Client: The target is an LSM domain protein. Structures and outcomes alike here are computed predictions, not the results of any assay.
Target sequence: MKLWTYVGKKVKIELTNGKIFTGRAAGFDDEMDNESGEDSIHLDSGKLLYDFDESQIKSIEVLD
Starting nanobody sequence: QVQLVESGGGLVQAGGSLRLSCAASGRTGSTKYMGWFRQAQGKEREFVATIVLRYGNTYYTNSVKGRFTISRDDATNTVYLQMNSLKPEDTAIYYCAAQRLSGGGIVQDPANVNYWGQGTQVTVSS

Client: Counting residues sequentially along each chain, the first design carries R54I. In the parent, which is the starting nanobody, Arg54 sits in CDR2 and forms a salt bridge with the target's Asp33. What does the replacement do?

Consultant: It ranks far lower than the parent, which stays as it is. The model finds no dependable placement for Ile54. A likely reason is charge: isoleucine is neutral and greasy, so it cannot pair with Asp33.

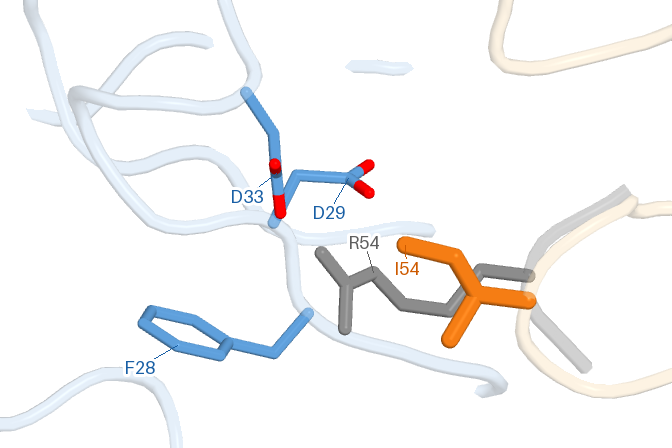
R54I in close-up, with the old side chain gray, the new one orange and the target's Phe28, Asp29 and Asp33 blue. Only one of the repeated predictions is pictured each time, with dashes for its possible hydrogen bonds; a bond that most other predictions lack is treated as absent in the text.

Client: The next design combines S30D in CDR1, R54K in CDR2 and S102F in CDR3. Ser30 makes only slight contact with the target's Asp33, Arg54 holds its salt bridge to that same aspartate, and Ser102 hydrogen-bonds to both the backbone and the side chain of the target's Ser36. How does the trio fare?

Consultant: The modelled interface deteriorates badly, and the parent is kept. None of the three new side chains settles into a trustworthy position. Asp30 puts a negative charge near Asp33, which may repel it, but the three replacements come together and the blame cannot be divided. In particular, this does not show that lysine fails at 54.

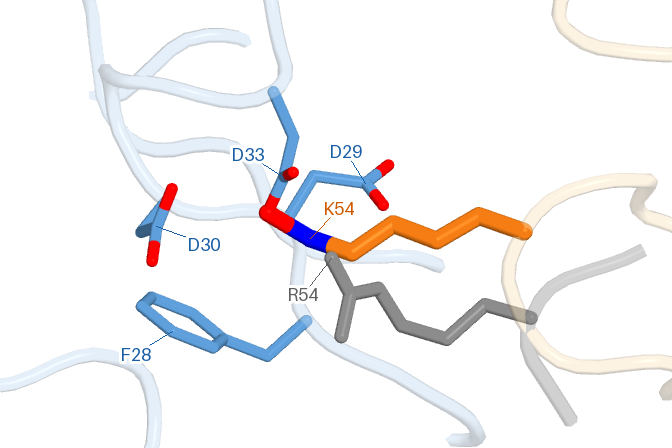
R54K in close-up, with the target's Phe28, Asp29, Asp30 and Asp33.

Client: Now S30E, Y59S and G104L together. Ser30 still has only its slight contact with Asp33. Tyr59, in CDR2, lies against the target's Asp44 and Leu49, and Gly104, in CDR3, just brushes Asp51 and Gln56. What is predicted?

Consultant: This design is predicted to bind far worse, so the starting nanobody remains the parent. Again the new side chains have no reliable placement. Serine is much smaller than tyrosine and may leave the surface at Asp44 and Leu49 poorly covered, though Glu30 or Leu104 could equally be at fault.

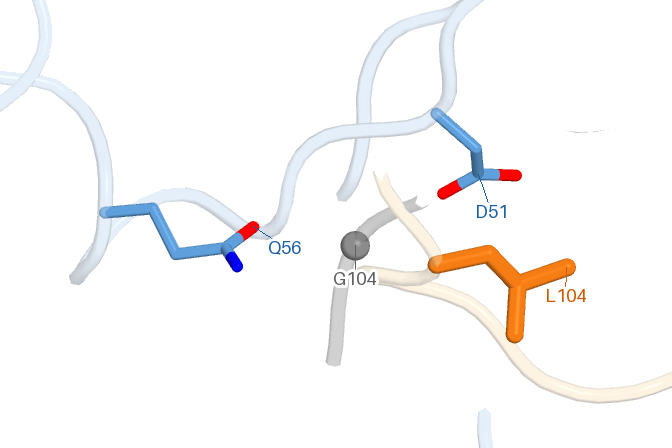
G104L in close-up, with the target's Asp51 and Gln56.

Client: Next, S30H alone, at the CDR1 position where serine has little to do beyond its light touch on Asp33. Does histidine change anything?

Consultant: Yes, S30H is expected to enhance affinity, and it becomes the new parent. His30 hydrogen-bonds to the backbone of Asp33 and lies against Asn34 and Glu35, while the binder's Lys32 also gains contact with Asn34. The larger, polar ring probably helps by reaching a target loop that serine is too small to cover.

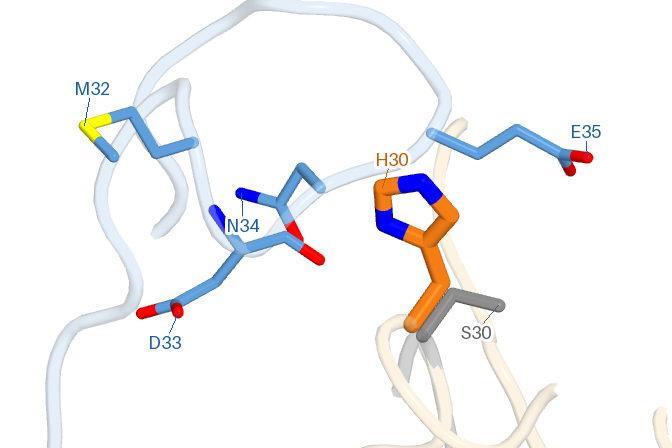
S30H in close-up, with the target's Met32, Asp33, Asn34 and Glu35.

Client: On that parent, take S102V, G103L and G104A, three neighbors in CDR3. Ser102 touches Glu35 and hydrogen-bonds to the backbone and side chain of Ser36. The backbone of Gly103 hydrogen-bonds to Asp53 and Gln56, and Gly104 grazes Asp51, Phe52 and Gln56. Where does this land?

Consultant: Far below the parent in the predicted ranking, so S30H carries on. Val102 keeps only a faint contact with Asp51. Leu103 rests on Gln56, and Ala104 gains a backbone-to-backbone hydrogen bond with Asp51 as well as contact with Phe52. Valine cannot make serine's side-chain hydrogen bonds, which may contribute, but the three effects are not separable.

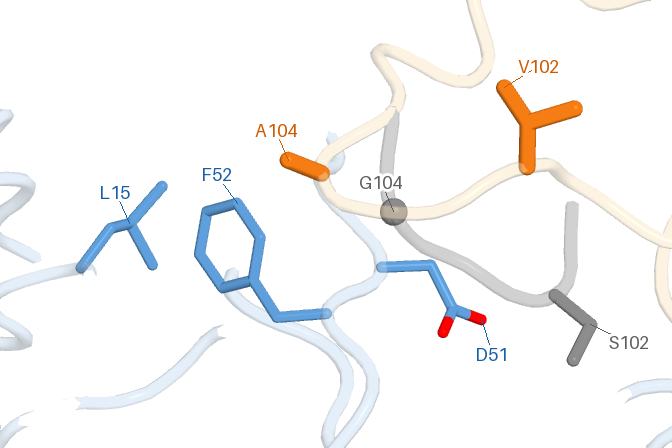
S102V and G104A in close-up, with the old binder laid onto the new pose and the target's Leu15, Asp51 and Phe52.

Client: The next design makes one replacement, L101M. Leu101 is in CDR3 and sits against the target's Asp51. Better, worse or neither?

Consultant: Neither: it scores level with the parent, which is retained. Met101 keeps the contact with Asp51. Elsewhere, Tyr33 picks up contact with the target's His42, while Ser102 loses its contacts with Glu35 and Ser36. Leucine and methionine are both hydrophobic and similar in size, which probably explains the small effect.

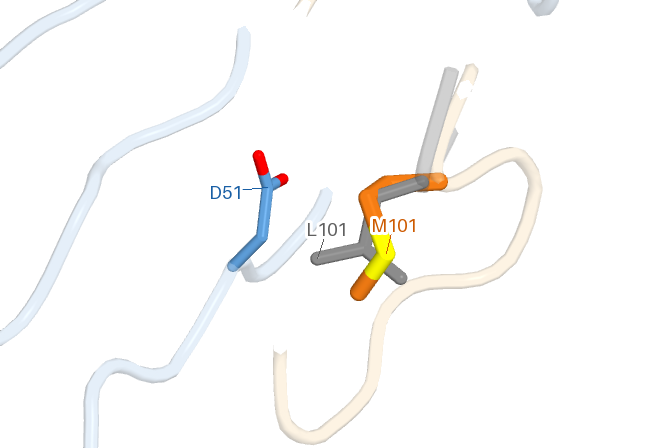
L101M in close-up, with the target's Asp51.

Client: Now H30Y with G103D and G105Y, still on the S30H parent. His30 bonds to the backbone of Asp33 and covers Asn34 and Glu35. Gly103 offers its backbone to Asp53 and Gln56, and Gly105, also in CDR3, shares a backbone-to-backbone hydrogen bond with Asp51. What comes of it?

Consultant: The combination ranks higher, and all three replacements are carried forward. Tyr30 lies against Asp33, Asn34 and Glu35. Tyr105 keeps the backbone bond to Asp51 and adds contact with the target's Leu15, Phe21, Tyr50 and Phe52. Asp103 has no lasting contact, and some smaller contacts shift: Ser102 now hydrogen-bonds to Glu35 but loses Ser36, and Asn57 loses its bond to the backbone of Ala26. The extra aromatic surface may help, but no single replacement can claim the gain.

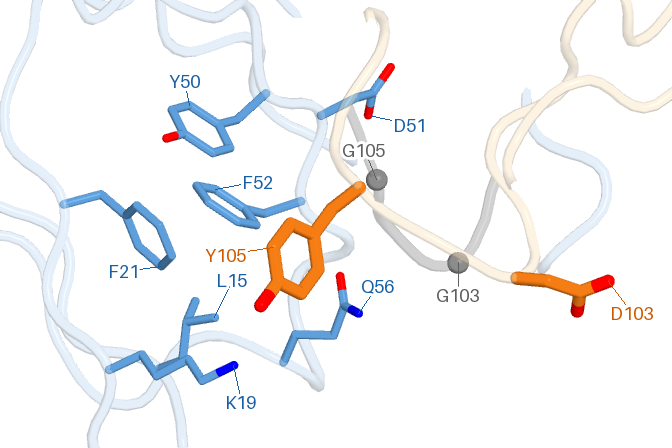
G105Y and G103D in close-up, with the target's Leu15, Lys19, Phe21, Tyr50, Asp51, Phe52 and Gln56.

Client: On this new parent, consider Q108N. Gln108 is in CDR3, where it touches Leu48 and hydrogen-bonds to the backbone of Leu49. Asparagine has the same amide on a shorter side chain. Is that enough?

Consultant: Not in the predictions: the design scores far below the parent, which stands. Yet Asn108 keeps both of those contacts, and the only listed loss is between the binder's Ile106 and Leu48. The contacts alone do not account for so large a drop.

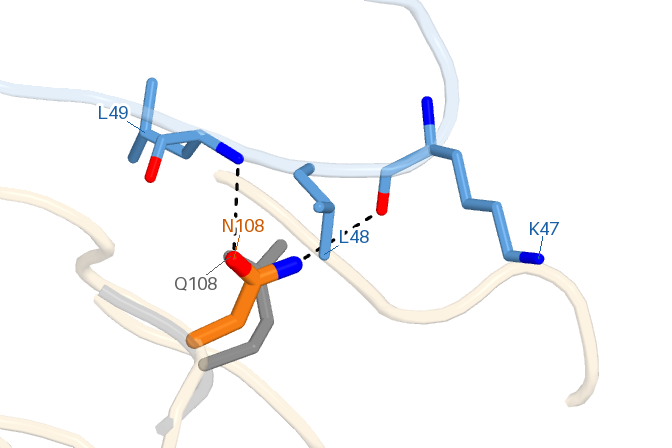
Q108N in close-up, with the target's Lys47, Leu48 and Leu49.

Client: The next design has N57Y, Y105Q and I106V. Asn57, in CDR2, barely meets Ala26. Tyr105 covers Leu15, Phe21, Tyr50 and Phe52 and bonds to Asp51 through its backbone, while Ile106 in CDR3 sits on Leu48 and Tyr50. How do these perform together?

Consultant: They are expected to reduce affinity greatly, and the parent does not change. Tyr57 gains contact with Ala26 and Asp44, including a hydrogen bond to Asp44. Val106 holds its predecessor's contacts, but Gln105 retains only the backbone bond. Gly104 and Gln108 gain hydrogen bonds, and Ser102 loses its bond to Glu35. With gains and losses mixed across three replacements, the cause stays open.

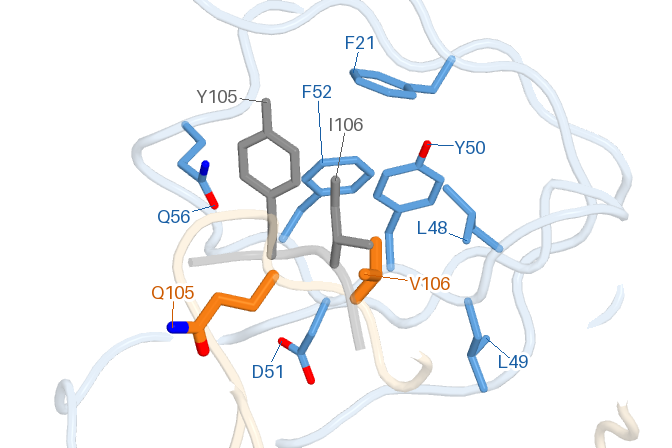
Y105Q and I106V in close-up, with the target's Phe21, Leu48, Leu49, Tyr50, Asp51, Phe52 and Gln56.

Client: Back to CDR1 with Y33V. Tyr33 hydrogen-bonds to His42 and Asp51 and lies against Leu49 and Asp51. What happens with valine?

Consultant: The modelled interface deteriorates sharply, leaving the parent in place. Val33 has no placement worth trusting. Valine has neither the aromatic ring nor the hydroxyl of tyrosine, so it probably cannot replace that mix of packing and hydrogen bonding.

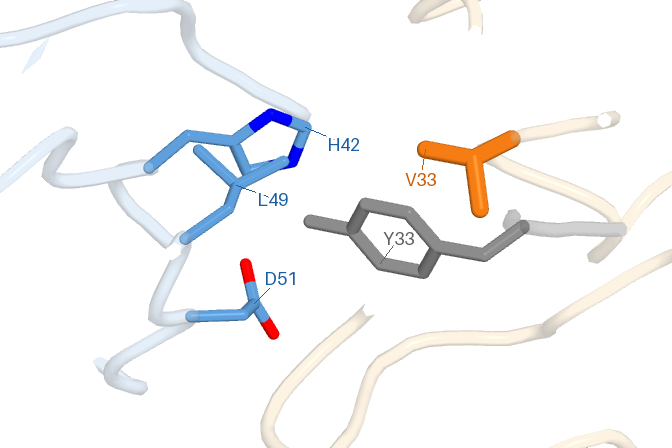
Y33V in close-up, with the target's His42, Leu49 and Asp51.

Client: Next to it, K32T. Lys32 forms salt bridges with Asp29 and Asp51, hydrogen-bonds to Asn34 and Ser40, and lies against Asp29 and Asn34. What does threonine do there?

Consultant: K32T is predicted to bind far worse, and the parent is unchanged. Thr32 only skims Asp29, Asn34, His42 and Asp51. New contacts from Tyr33 to His42 and from Tyr105 to Lys19 do not rescue it. The likeliest reason is the lost positive charge, which faced two aspartates.

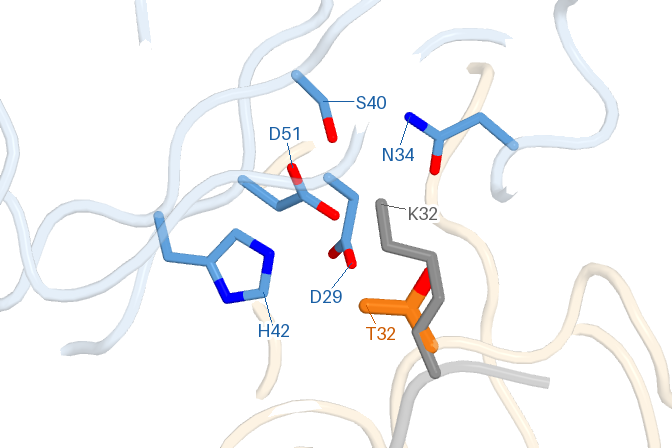
K32T in close-up, with the target's Asp29, Asn34, Ser40, His42 and Asp51.

Client: Now Y55F, Y105H and I106W. Tyr55, in CDR2, covers Gly27, Phe28 and His42 and hydrogen-bonds to the backbone of Phe28. Tyr105 has its four packing partners and its backbone bond to Asp51, and Ile106 sits on Leu48 and Tyr50. Where does this design rank?

Consultant: Much lower than the parent, which continues. Phe55 keeps the packing but loses the hydrogen bond, as expected without a hydroxyl. His105 has only light contact with Leu49, Tyr50 and Asp51, while Trp106 still rests on Leu48 and Tyr50. Asp103 also ends up close to the target's Asp53, a like charge. Which of these matters most cannot be told from the trio.

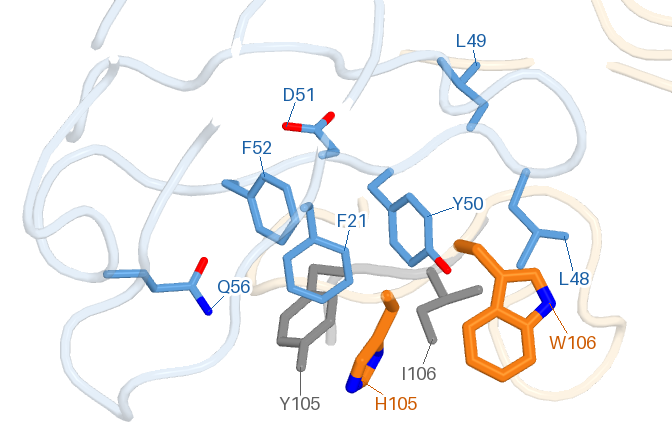
Y105H and I106W in close-up, with the target's Phe21, Leu48, Leu49, Tyr50, Asp51, Phe52 and Gln56.

Client: Consider Y30S, which restores the original serine in CDR1 while keeping the rest of the parent. Tyr30 lies against Asp33, Asn34 and Glu35. Does position 30 still matter in this setting?

Consultant: It matters a great deal in the predictions: the design scores far below the parent, so Tyr30 stays. Ser30 falls back to a slight contact with Asp33, and Lys32 loses its contact with Asn34. Serine is probably too small to cover this loop.

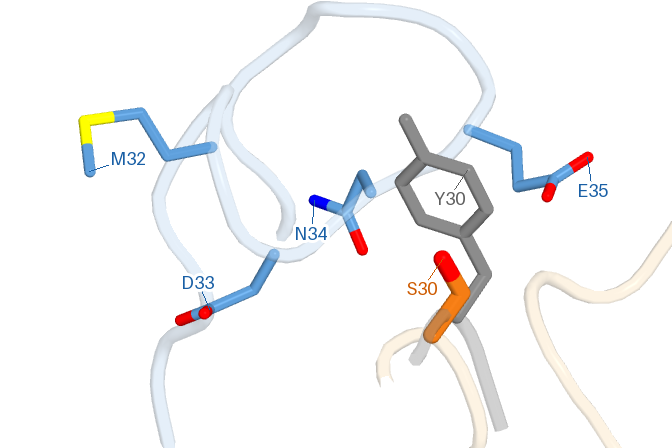
Y30S in close-up, with the target's Met32, Asp33, Asn34 and Glu35.

Client: Y55V comes next, on its own. Tyr55 covers Gly27, Phe28 and His42 and bonds to the backbone of Phe28. Can a small hydrophobic side chain serve?

Consultant: The prediction says no, by a wide margin, and the parent holds. Val55 makes no lasting contact with the target. Arg54 does pick up a hydrogen bond to the backbone of Phe28, but that does not make up the difference. Valine probably lacks the reach and the polar group that tyrosine brings.

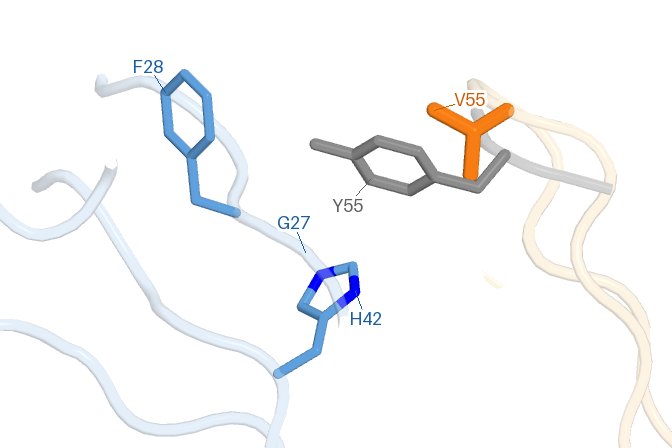
Y55V in close-up, with the target's Gly27, Phe28 and His42.

Client: What about Y105R alone? Tyr105 covers Leu15, Phe21, Tyr50 and Phe52, and its backbone bonds to that of Asp51.

Consultant: There is no real change in rank, and the parent is kept. Arg105 retains the backbone bond but gives up all four packing contacts. Meanwhile the backbones of Ser102 and Asp103 gain hydrogen bonds to Asp51, which may offset the loss. Tyrosine's packing here therefore looks less essential than its many contacts suggest.

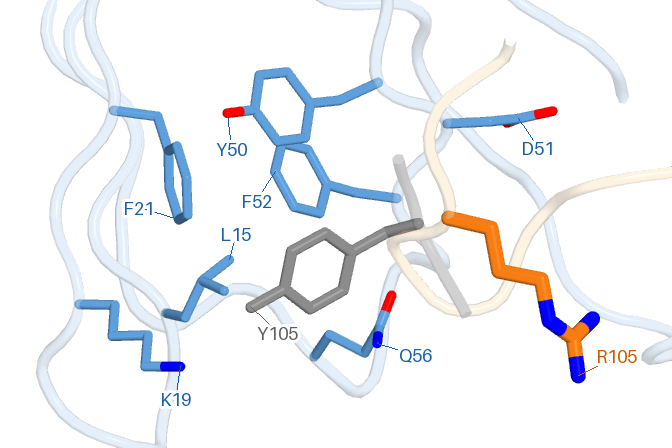
Y105R in close-up, with the target's Leu15, Lys19, Phe21, Tyr50, Asp51, Phe52 and Gln56.

Client: Then R54V in CDR2, where Arg54 forms its salt bridge with Asp33. What does the model make of valine?

Consultant: R54V ranks lower, and Arg54 remains in the parent. Val54 just grazes Asp29, and Lys32 loses contact with Asn34. The probable reason is again charge, since valine cannot pair with Asp33.

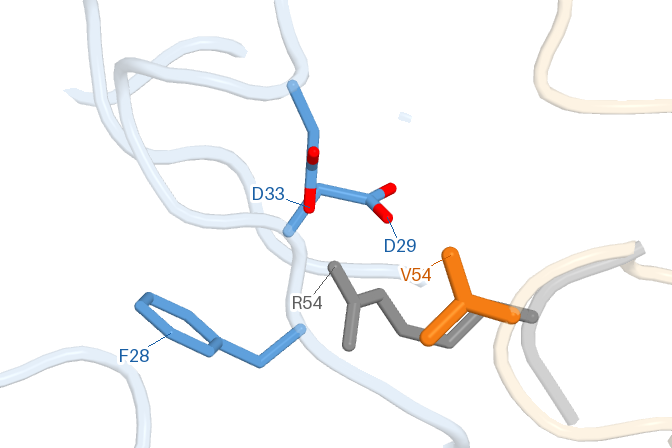
R54V in close-up, with the target's Phe28, Asp29 and Asp33.

Client: The next design joins G29A and Y33R in CDR1 with L101F in CDR3. Gly29 barely reaches Asp33, Tyr33 bonds to His42 and Asp51 and lies against Leu49 and Asp51, and Leu101 sits against Asp51. What is the outcome?

Consultant: Affinity is expected to fall steeply, so the parent is untouched. None of the new side chains has a credible position. Arginine lacks tyrosine's aromatic ring, which may hurt at Leu49, but the other two replacements could share the blame.

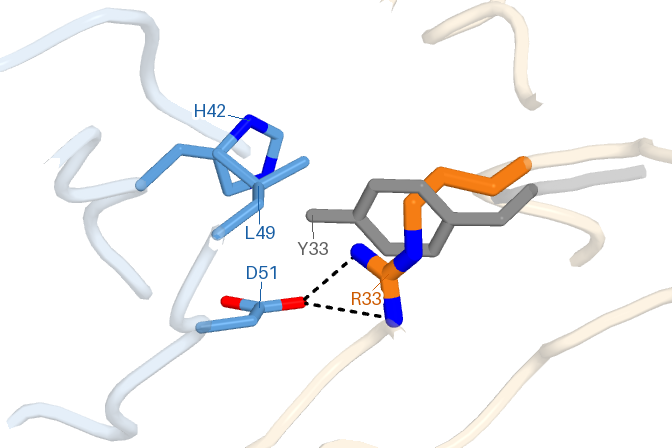
Y33R in close-up, with the target's His42, Leu49 and Asp51.

Client: Take L101M again, now on the parent with Tyr30, Asp103 and Tyr105. Leu101 still sits against Asp51. Is the answer the same as before?

Consultant: No, this time the design scores above its parent and replaces it. Met101 makes the same contact with Asp51 as leucine did, so the contacts do not explain the gain. The surrounding residues differ from those in the earlier test, and the benefit may depend on them.

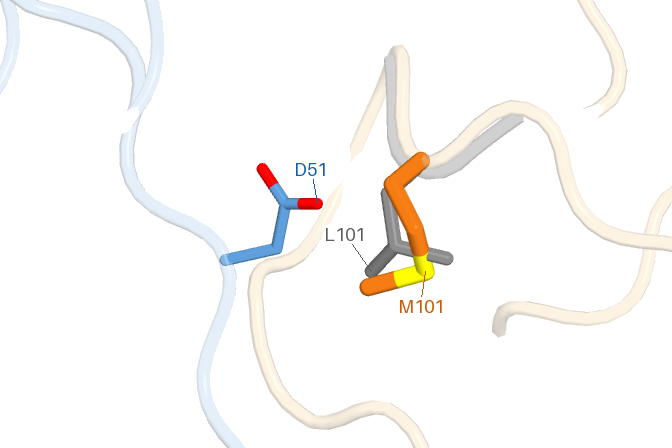
L101M in close-up, with the target's Asp51.

Client: With Met101 in the parent, the next design is Y59W. Tyr59, in CDR2, lies against Asp44 and Leu49. Does a larger aromatic ring do better?

Consultant: It is predicted to bind worse, and Tyr59 stays. Trp59 touches the same two target residues, so the contacts give no clear reason.

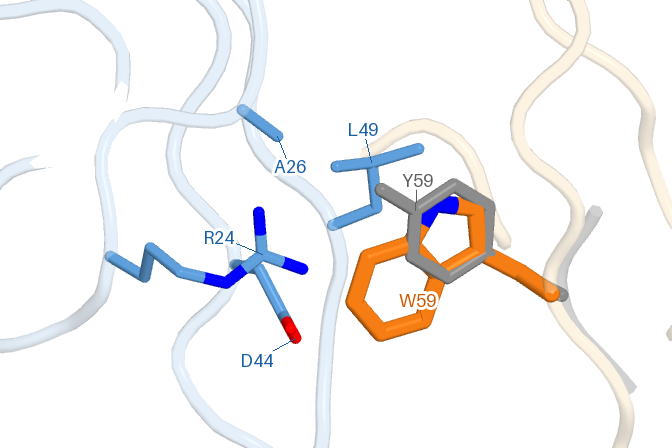
Y59W in close-up, with the target's Arg24, Ala26, Asp44 and Leu49.

Client: Which design stands highest overall, and how does it differ from the start?

Consultant: The parent with Met101 does. It carries S30Y, L101M, G103D and G105Y, and is predicted to bind far better than the starting nanobody, through an interface modelled with confidence.
Best design sequence: QVQLVESGGGLVQAGGSLRLSCAASGRTGYTKYMGWFRQAQGKEREFVATIVLRYGNTYYTNSVKGRFTISRDDATNTVYLQMNSLKPEDTAIYYCAAQRMSDGYIVQDPANVNYWGQGTQVTVSS

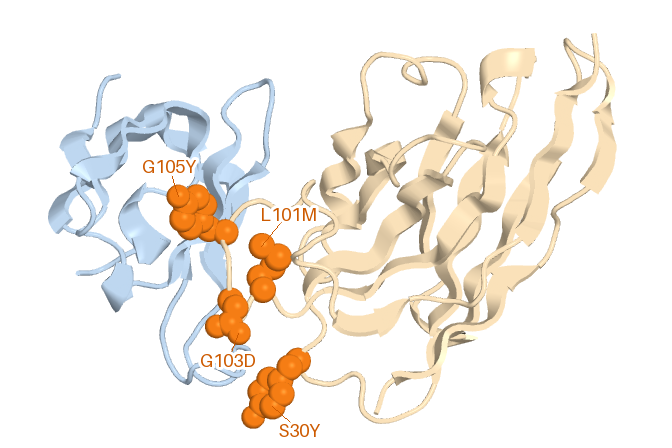
The whole final complex, with the target pale blue, the binder pale orange and the side chains that differ from the start shown as orange spheres.

Client: What, then, does this target want from a binder?

Consultant: The predictions favor positive charge facing the target's acidic residues. Lys32 serves Asp29 and Asp51, and threonine there costs a great deal. Arg54 serves Asp33, where isoleucine and valine both rank lower; lysine is untested on its own.

They also favor tyrosines that combine a ring with a hydroxyl. Tyr33 meets His42, Leu49 and Asp51, and Tyr55 meets Gly27, Phe28 and His42. Valine fares far worse at either position. Tyr59 suits Asp44 and Leu49 better than tryptophan does, for reasons the contacts leave unclear.

Client: And position 30 and the CDR3 loop?

Consultant: At 30, a ring that covers Asp33, Asn34 and Glu35 is favored. Histidine outranks serine, and so does tyrosine in the later parent. Aspartate and glutamate appear only in combinations that rank far lower, so avoiding negative charge there is sensible but unproven.

In CDR3, Gln108 is worth keeping, since even asparagine ranks far lower. Position 101 accepts leucine or methionine, with methionine ahead only in the later parent. Position 105 accepts tyrosine or arginine about equally, so its packing is not a firm requirement. Replacements at 102, 104 and 106 were seen only in groups that rank far lower, which argues for caution there without condemning any one of them.